The target was a protein containing a polymerase nucleotidyl transferase domain. Its site comprised a helical face, the neighboring strands and the loops around them, offering both nonpolar surface and polar groups. The binder was a helical miniprotein of 84 residues. All structures and binding changes described here were computed, and none was observed experimentally.

Target sequence: MEDRIGKTLTLLKGRLQELLRDSLVNLVLFGSRARGDYEESSDVDVAVIVRGLSRELKDRIYREVAAIELEHAQPISLLVFSEQEFNRLRERERRIAKDILEEGVAL

Starting binder, the first baseline: QKEREKRRRELWERQRKLFKEDFDYIFKELSMSEDDRRIVKEALSEAKNFKELFEKVRERGIKNAVPLLAVFSEIKEEARLLLR

In silico complex, binder last:
């Protein structure tokens, strides 16, 4: 299971780096798997932070990740933020932004 | 552990409700066959969490699995970020 998750995340990183290039601000594993207190059934939580995020680009990101999920039989719990959206959540001290910043492991 | 499980169930119920509300739109946008629509509806009714829904959809081999899962991922994000 850990090997499948690792292979999935490695492929995900490569595909998103190719798609987003300089627009990729951060790609982060967070949640219980980043903290180390996960169970076998725990989600694989991934956040993608992108400069200049359009609706079209967001749709492409979701489709790229969905294809990877199917290929590796590994669902990913995906959050996609523009850099501006993420900064707003951080400034307002929203729980999701705190979790990502405090727990996150850069992929 | 009981609190983590409760939060997971609450999140799933929000996701499930949003999926159901959007089914007609999703099925139309993806031009899904009636057989595939039935498979997705059955999978949602049976699944106790998103992982089970994912597995049922994958195992049944529907034709539009990639775009369907992409839409599901967007709805999952909305459910996690819902501020209402």
């Amino acid at each position: 299971m850990e090997d499948r998750i690792g292979k999935t995340l490695t492929l995900l990183k490569g595909r998103l780096q190719e798609l987003l290039r300089d627009s990729l601000v951060n790609l982060v594993l967070f949640g219980s798997r980043a903290r180390g207190d996960y169970e076998e059934s725990s989600d694989v939580d991934v956040a993608v932070i992108v400069r200049g995020l359009s609706r079209e680009l967001k749709d492409r990101i979701y489709r790229e990740v969905a294809a990877i999920e199917l290929e590796h039989a590994q669902p990913i719990s995906l959050l996609v933020f523009s850099e501006q959206e993420f900064n707003r959540l951080r400034e307002r001290e929203r729980r999701i932004a705190k979790d990502i910043l405090e727990e996150g492991v850069a992929l | 552990q009981k609190e983590r499980e409760k939060r997971r169930r609450e999140l799933w119920e929000r996701q499930r409700k949003l999926f159901k509300e959007d089914f007609d739109y999703i099925f139309k946008e993806l031009s899904m066959s009636e057989d595939d629509r039935r498979i997705v509806k059955e999978a949602l009714s049976e699944a106790k969490n998103f992982k089970e829904l994912f597995e049922k959809v994958r195992e049944r081999g529907i034709k539009n699995a990639v775009p369907l899962l992409a839409v599901f991922s967007e709805i999952k994000e909305e459910a996690r970020l819902l501020l209402r």

With F54V+R80F+L83Y installed, the design was predicted to be an inferior binder, and the baseline stood. The binder's Phe54 had lain against target Glu69, Leu70, Ala73, Gln74 and Pro75, whereas valine only grazed Glu69 and Leu70. Binder Arg80 had formed a salt bridge with target Asp45, a hydrogen bond to Ser77 and a contact with Phe30; phenylalanine exchanged these for contact with Leu79. Position 83 made no lasting contact either way. Lost surface and lost polar pairing were both plausible causes.

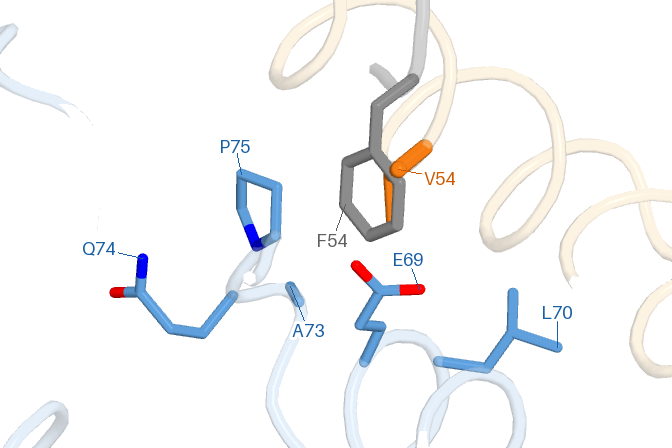
F54V beside target Glu69, Leu70, Ala73, Gln74 and Pro75, with the old side chain gray, the new one orange and target residues blue. Throughout, dashed lines are the polar contacts of just the one model drawn; only those that persist from model to model count as bonds in the text.

With E77Q+R84N, the predicted affinity for the target rose, and this design became the baseline. In the binder's fourth helix, Glu77 had simply rested on target Leu79. Glutamine kept that contact and added hydrogen bonds to target Tyr62 and the Val80 backbone, probably because an amide can donate as well as accept. At the binder's terminus, where Arg84 had been unengaged, the Asn84 backbone bonded to target Arg94, as did that of binder Leu81. Neither substitution could be credited alone.

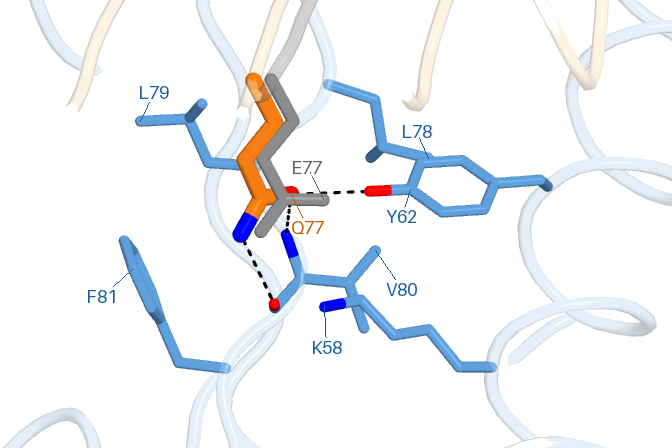
E77Q with target Lys58, Tyr62, Leu78, Leu79, Val80 and Phe81.

Once R58F+A70K+Q77T was made, the modelled interaction was severely undermined, and the design was discarded. Binder Phe58 still met target Leu70 and Ala73 but lacked arginine's hydrogen bond to the Leu70 backbone. Binder Ala70 had sat against target Tyr62 and Arg63; lysine left Arg63 and formed a salt bridge with Asp59. The shorter Thr77 lost glutamine's hydrogen bonds, and binder Phe54 and Val66 parted from target Leu70. The new ion pair apparently could not offset this wider loosening.

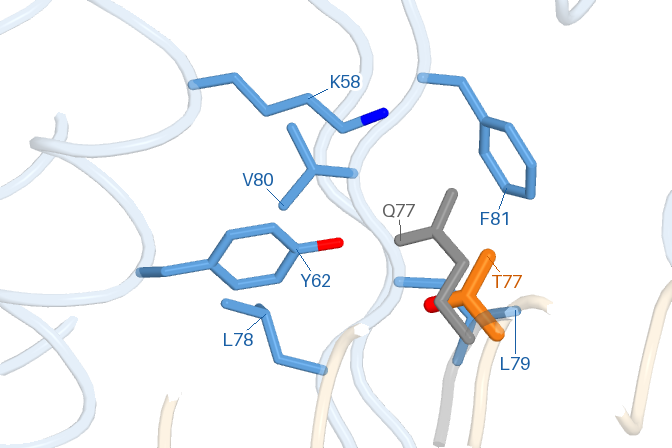
Q77T with target Lys58, Tyr62, Leu78, Leu79, Val80 and Phe81.

Predicted binding after L82R was on par with the baseline, which was retained. Neither side chain at this fourth-helix position engaged the target steadily, so the added charge had no evident partner. Binder Arg80 lost a contact with target Ile96 at no apparent cost.

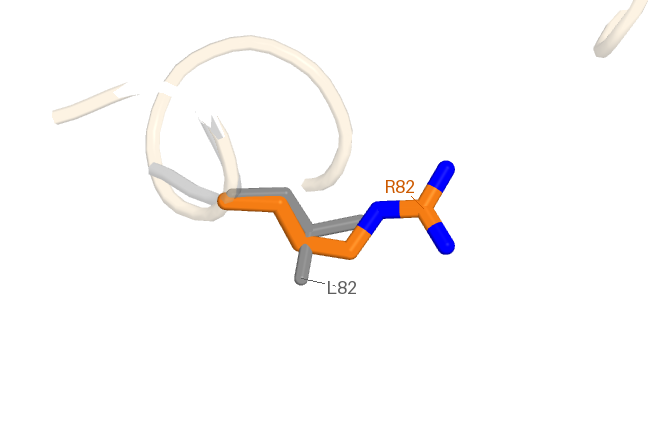
L82R, with no target residue near enough to be drawn.

In the K76R variant, the binder's computed hold on the target was stronger, and the substitution was carried forward. Binder Lys76 had only brushed target Ile76 and Ser77, whereas arginine settled against Ser77. Its broad guanidinium group may have suited this strand edge, although so small a contact change explained the gain only in part.

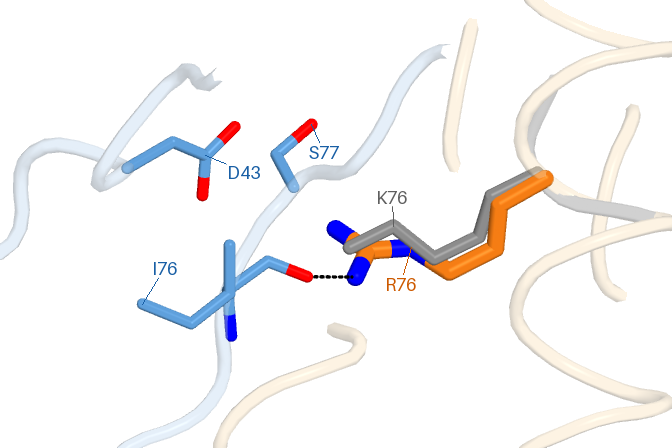
K76R with target Asp43, Ile76 and Ser77.

With L69I+A70P+R76P installed, the design was expected to be a far inferior binder and was dropped. Binder Leu69 had contacted target Leu70, Ala70 had met Tyr62 and Arg63, and Arg76 had lain against Ser77. The variant could not be placed reliably on the target, so its contacts were unknown. Proline lacks the backbone NH that a helix needs, and introducing it twice probably disrupted the fourth helix.

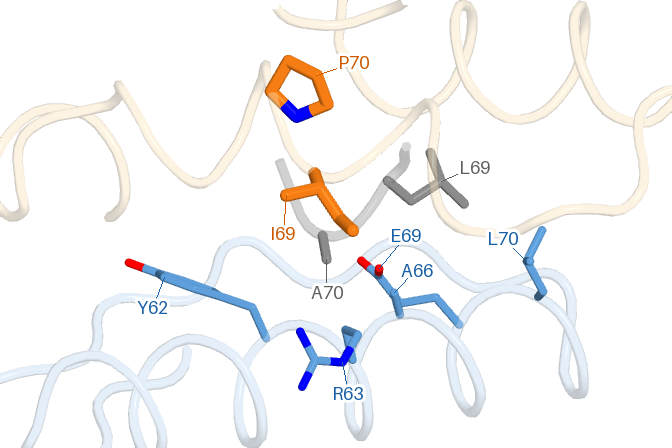
L69I+A70P, with the variant laid onto the earlier pose, beside target Tyr62, Arg63, Ala66, Glu69 and Leu70.

With F50Y+E55L+V57I, all in the binder's third helix, the computed affinity rose, giving a new baseline. Tyr50 lay against target Pro75 as phenylalanine had, and binder Lys51 gained contact there too. Leu55 lightly touched target Ala73, where glutamate had made no steady contact, while position 57 stayed clear of the target. A more nonpolar surface or a better-supported helix may have helped, but the contributions were not separated.

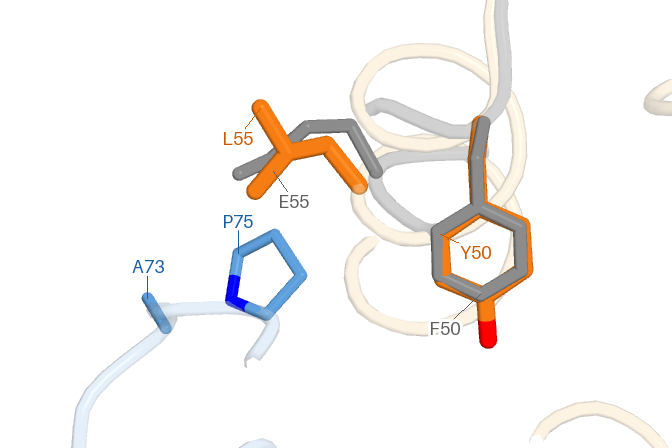
F50Y+E55L with target Ala73 and Pro75.

Once K51R was made, the predicted interaction was preserved, and the baseline stayed. Both side chains lay against target Pro75, presumably through their aliphatic stems. Arginine also approached the like charge of target Arg4, without a clear penalty.

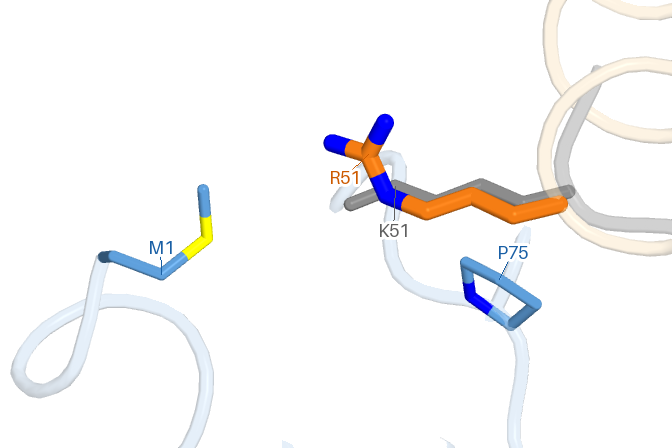
K51R with target Met1 and Pro75.

Modelled binding after F23A+A65M matched the baseline, and neither substitution was kept. Position 23, in the binder's first helix, lay outside the interface, and Met65 touched target Leu70 as alanine had. Binder Arg76 exchanged a hydrogen bond to the target Ile76 backbone for bonds with Asp43 and Ser77, while Phe54 lost Leu70. The rearrangement brought no net advantage.

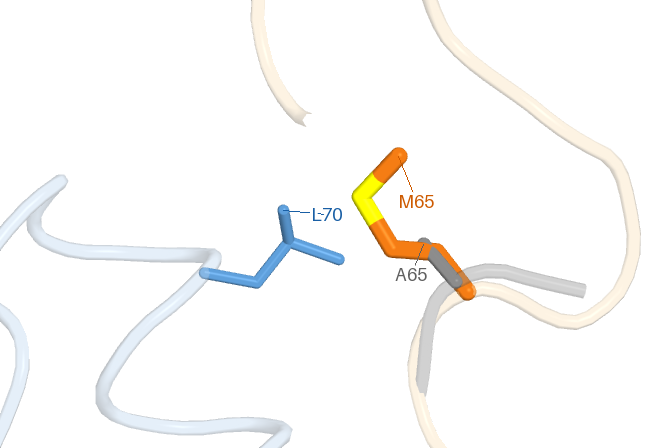
A65M with target Leu70.

In the R4L variant, the predicted hold was unchanged, leaving the baseline in place. Arg4, in the binder's first helix, had formed a salt bridge with target Asp37 while lying near Arg35. Leucine engaged neither, and losing an attraction together with a repulsion may have balanced out.

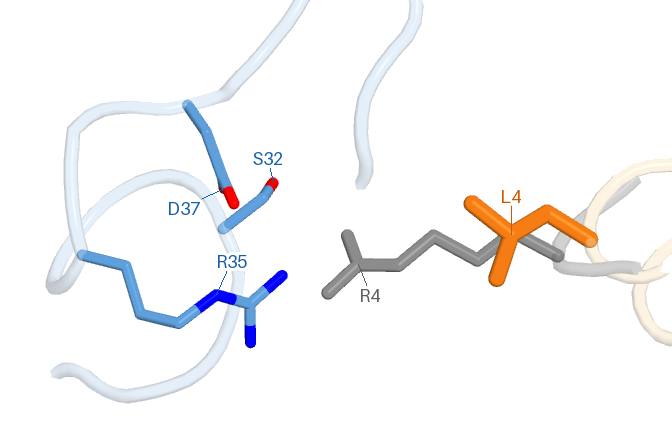
R4L with target Ser32, Arg35 and Asp37.

With R76N installed, the design was predicted to be an equivalent binder and was not adopted. Binder Arg76 had hydrogen-bonded to the target Ile76 backbone, whereas the shorter asparagine made no lasting contact. The Arg4 salt bridge and the binder's Tyr50 contact with target Pro75 also lapsed. Arginine's earlier advantage over lysine therefore did not seem to reflect an essential contact.

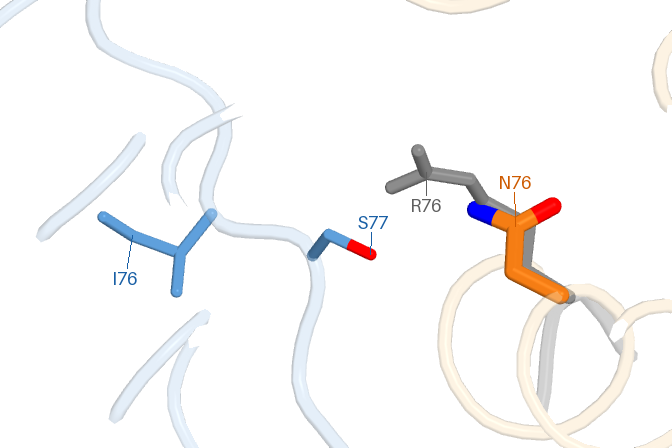
R76N with target Ile76 and Ser77.

With R4H+L55M, the expected affinity stayed where it was, as did the baseline. Binder His4 gave up the salt bridge to target Asp37 and merely skimmed Arg35. Met55 met target Ala73 more fully than leucine had. Both positions appeared tolerant, although opposing effects could have canceled.

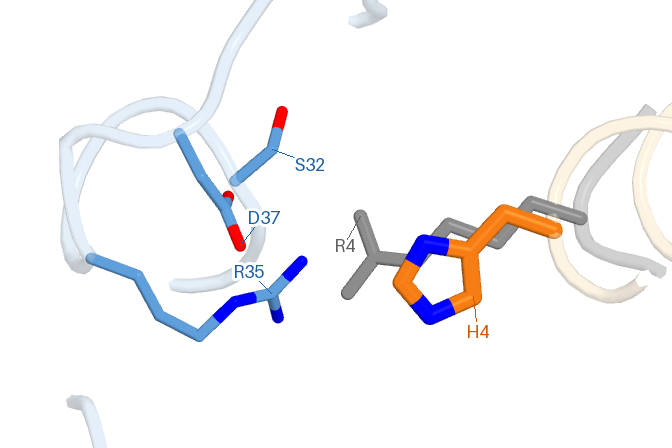
R4H with target Ser32, Arg35 and Asp37.

Once R58V was made, the computed interaction was maintained, and the baseline kept its arginine. Valine still touched target Leu70 but lost the backbone hydrogen bond and the contact with Ala73. Those interactions thus seemed dispensable, which suggested that losing the same bond had not by itself caused the drop with R58F+A70K+Q77T.

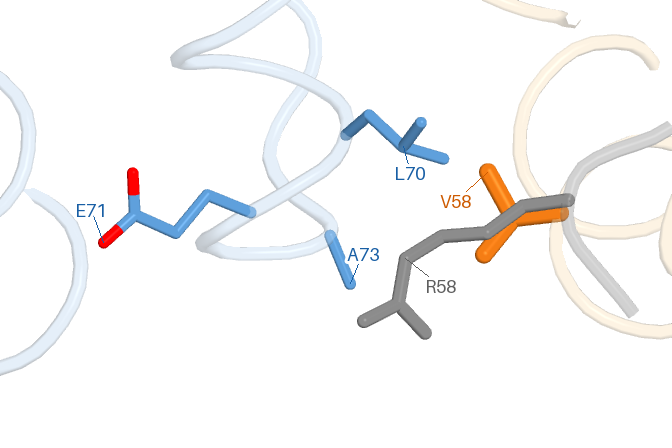
R58V with target Leu70, Glu71 and Ala73.

Predicted binding after L81I was level with the baseline, so leucine remained. Either isomer, near the end of the binder's fourth helix, lay against target Phe81 and preserved the backbone hydrogen bond to Arg94. Nonpolar bulk seemed to matter more here than branching.

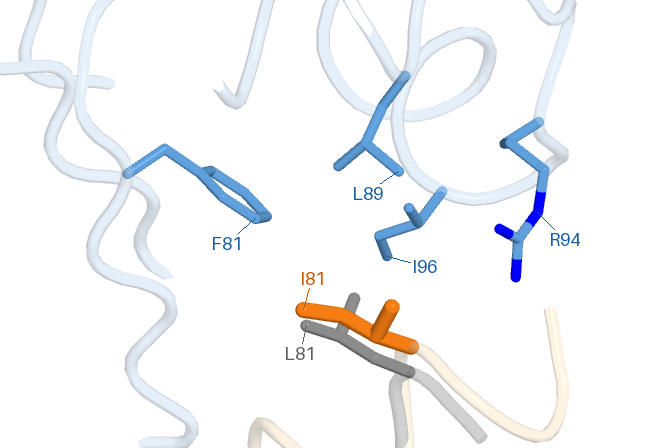
L81I with target Phe81, Leu89, Arg94 and Ile96.

In the S31K variant, the modelled hold was unaltered, and the substitution was set aside. Neither serine nor lysine in this binder loop made steady contact with the target, consistent with an indifferent position.

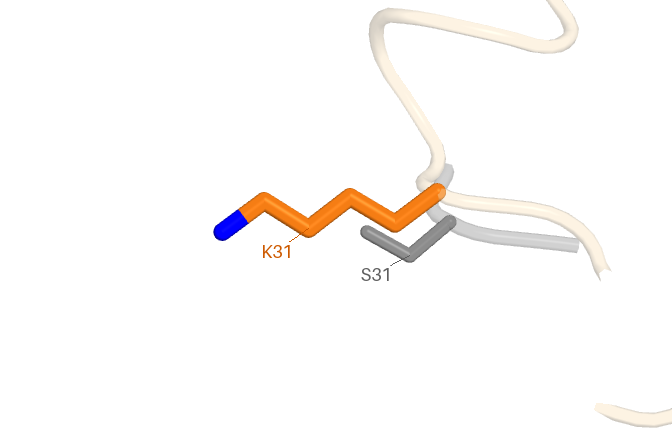
S31K, with no target residue near enough to be drawn.

With L69P installed, the design was predicted to be a much poorer binder and was rejected. Proline still touched target Leu70 as leucine had, but binder Phe54 lost target Gln74 and Val66 lost Arg63, while Leu55 gained contact with Ala73. These modest shifts hardly accounted for so large a decline; strain in the fourth helix was the likelier cause.

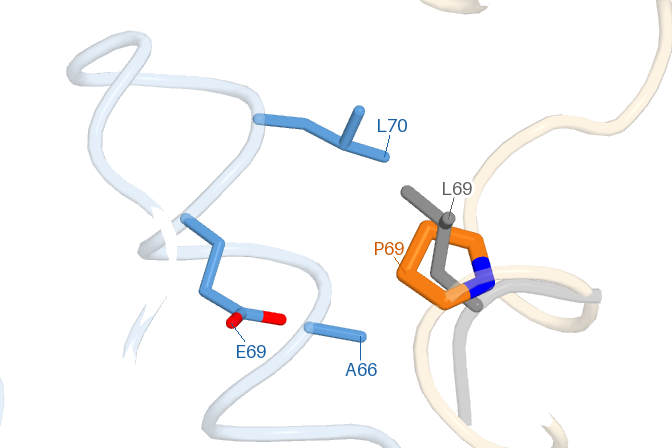
L69P with target Ala66, Glu69 and Leu70.

The best design overall carried F50Y+E55L+V57I+K76R+E77Q+R84N. It was predicted to bind far better than the starting binder, with a confidently modelled interface.

Final sequence: QKEREKRRRELWERQRKLFKEDFDYIFKELSMSEDDRRIVKEALSEAKNYKELFLKIRERGIKNAVPLLAVFSEIRQEARLLLN

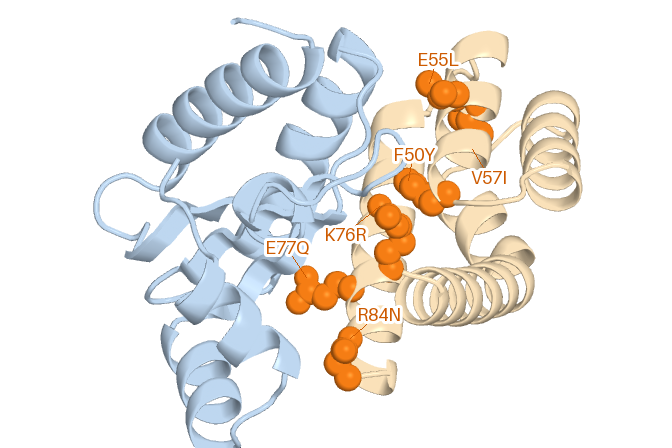
The final complex, with the target pale blue, the binder pale orange and the side chains that differ from the start as orange spheres.

The predictions favored a binder that joined nonpolar coverage to directed polar contacts. On the target's surface from Glu69 to Pro75, the favored arrangement placed binder Phe54 centrally, an aromatic residue at position 50 against Pro75, and Ala65, Val66 and Leu69 around Leu70. Binder Ala70, Ser73 and Glu74 lay against target Tyr62. Along the target's strands, it used the Gln77 amide to bridge Tyr62 and the Val80 backbone, Arg80 to pair with Asp45 and Ser77, and leucine or isoleucine at position 81 against Phe81, with the binder's terminal backbone meeting Arg94. Support for Phe54, Ala70, Gln77 and Arg80 came only from combined substitutions.

At binder position 76, arginine was preferred to lysine, though asparagine later served as well, and positions 4, 31, 51, 58 and 82 tolerated the single substitutions tried. The predictions disfavored proline within the fourth helix, along with combinations that shrank Phe54 or removed the polar contacts of Gln77 or Arg80.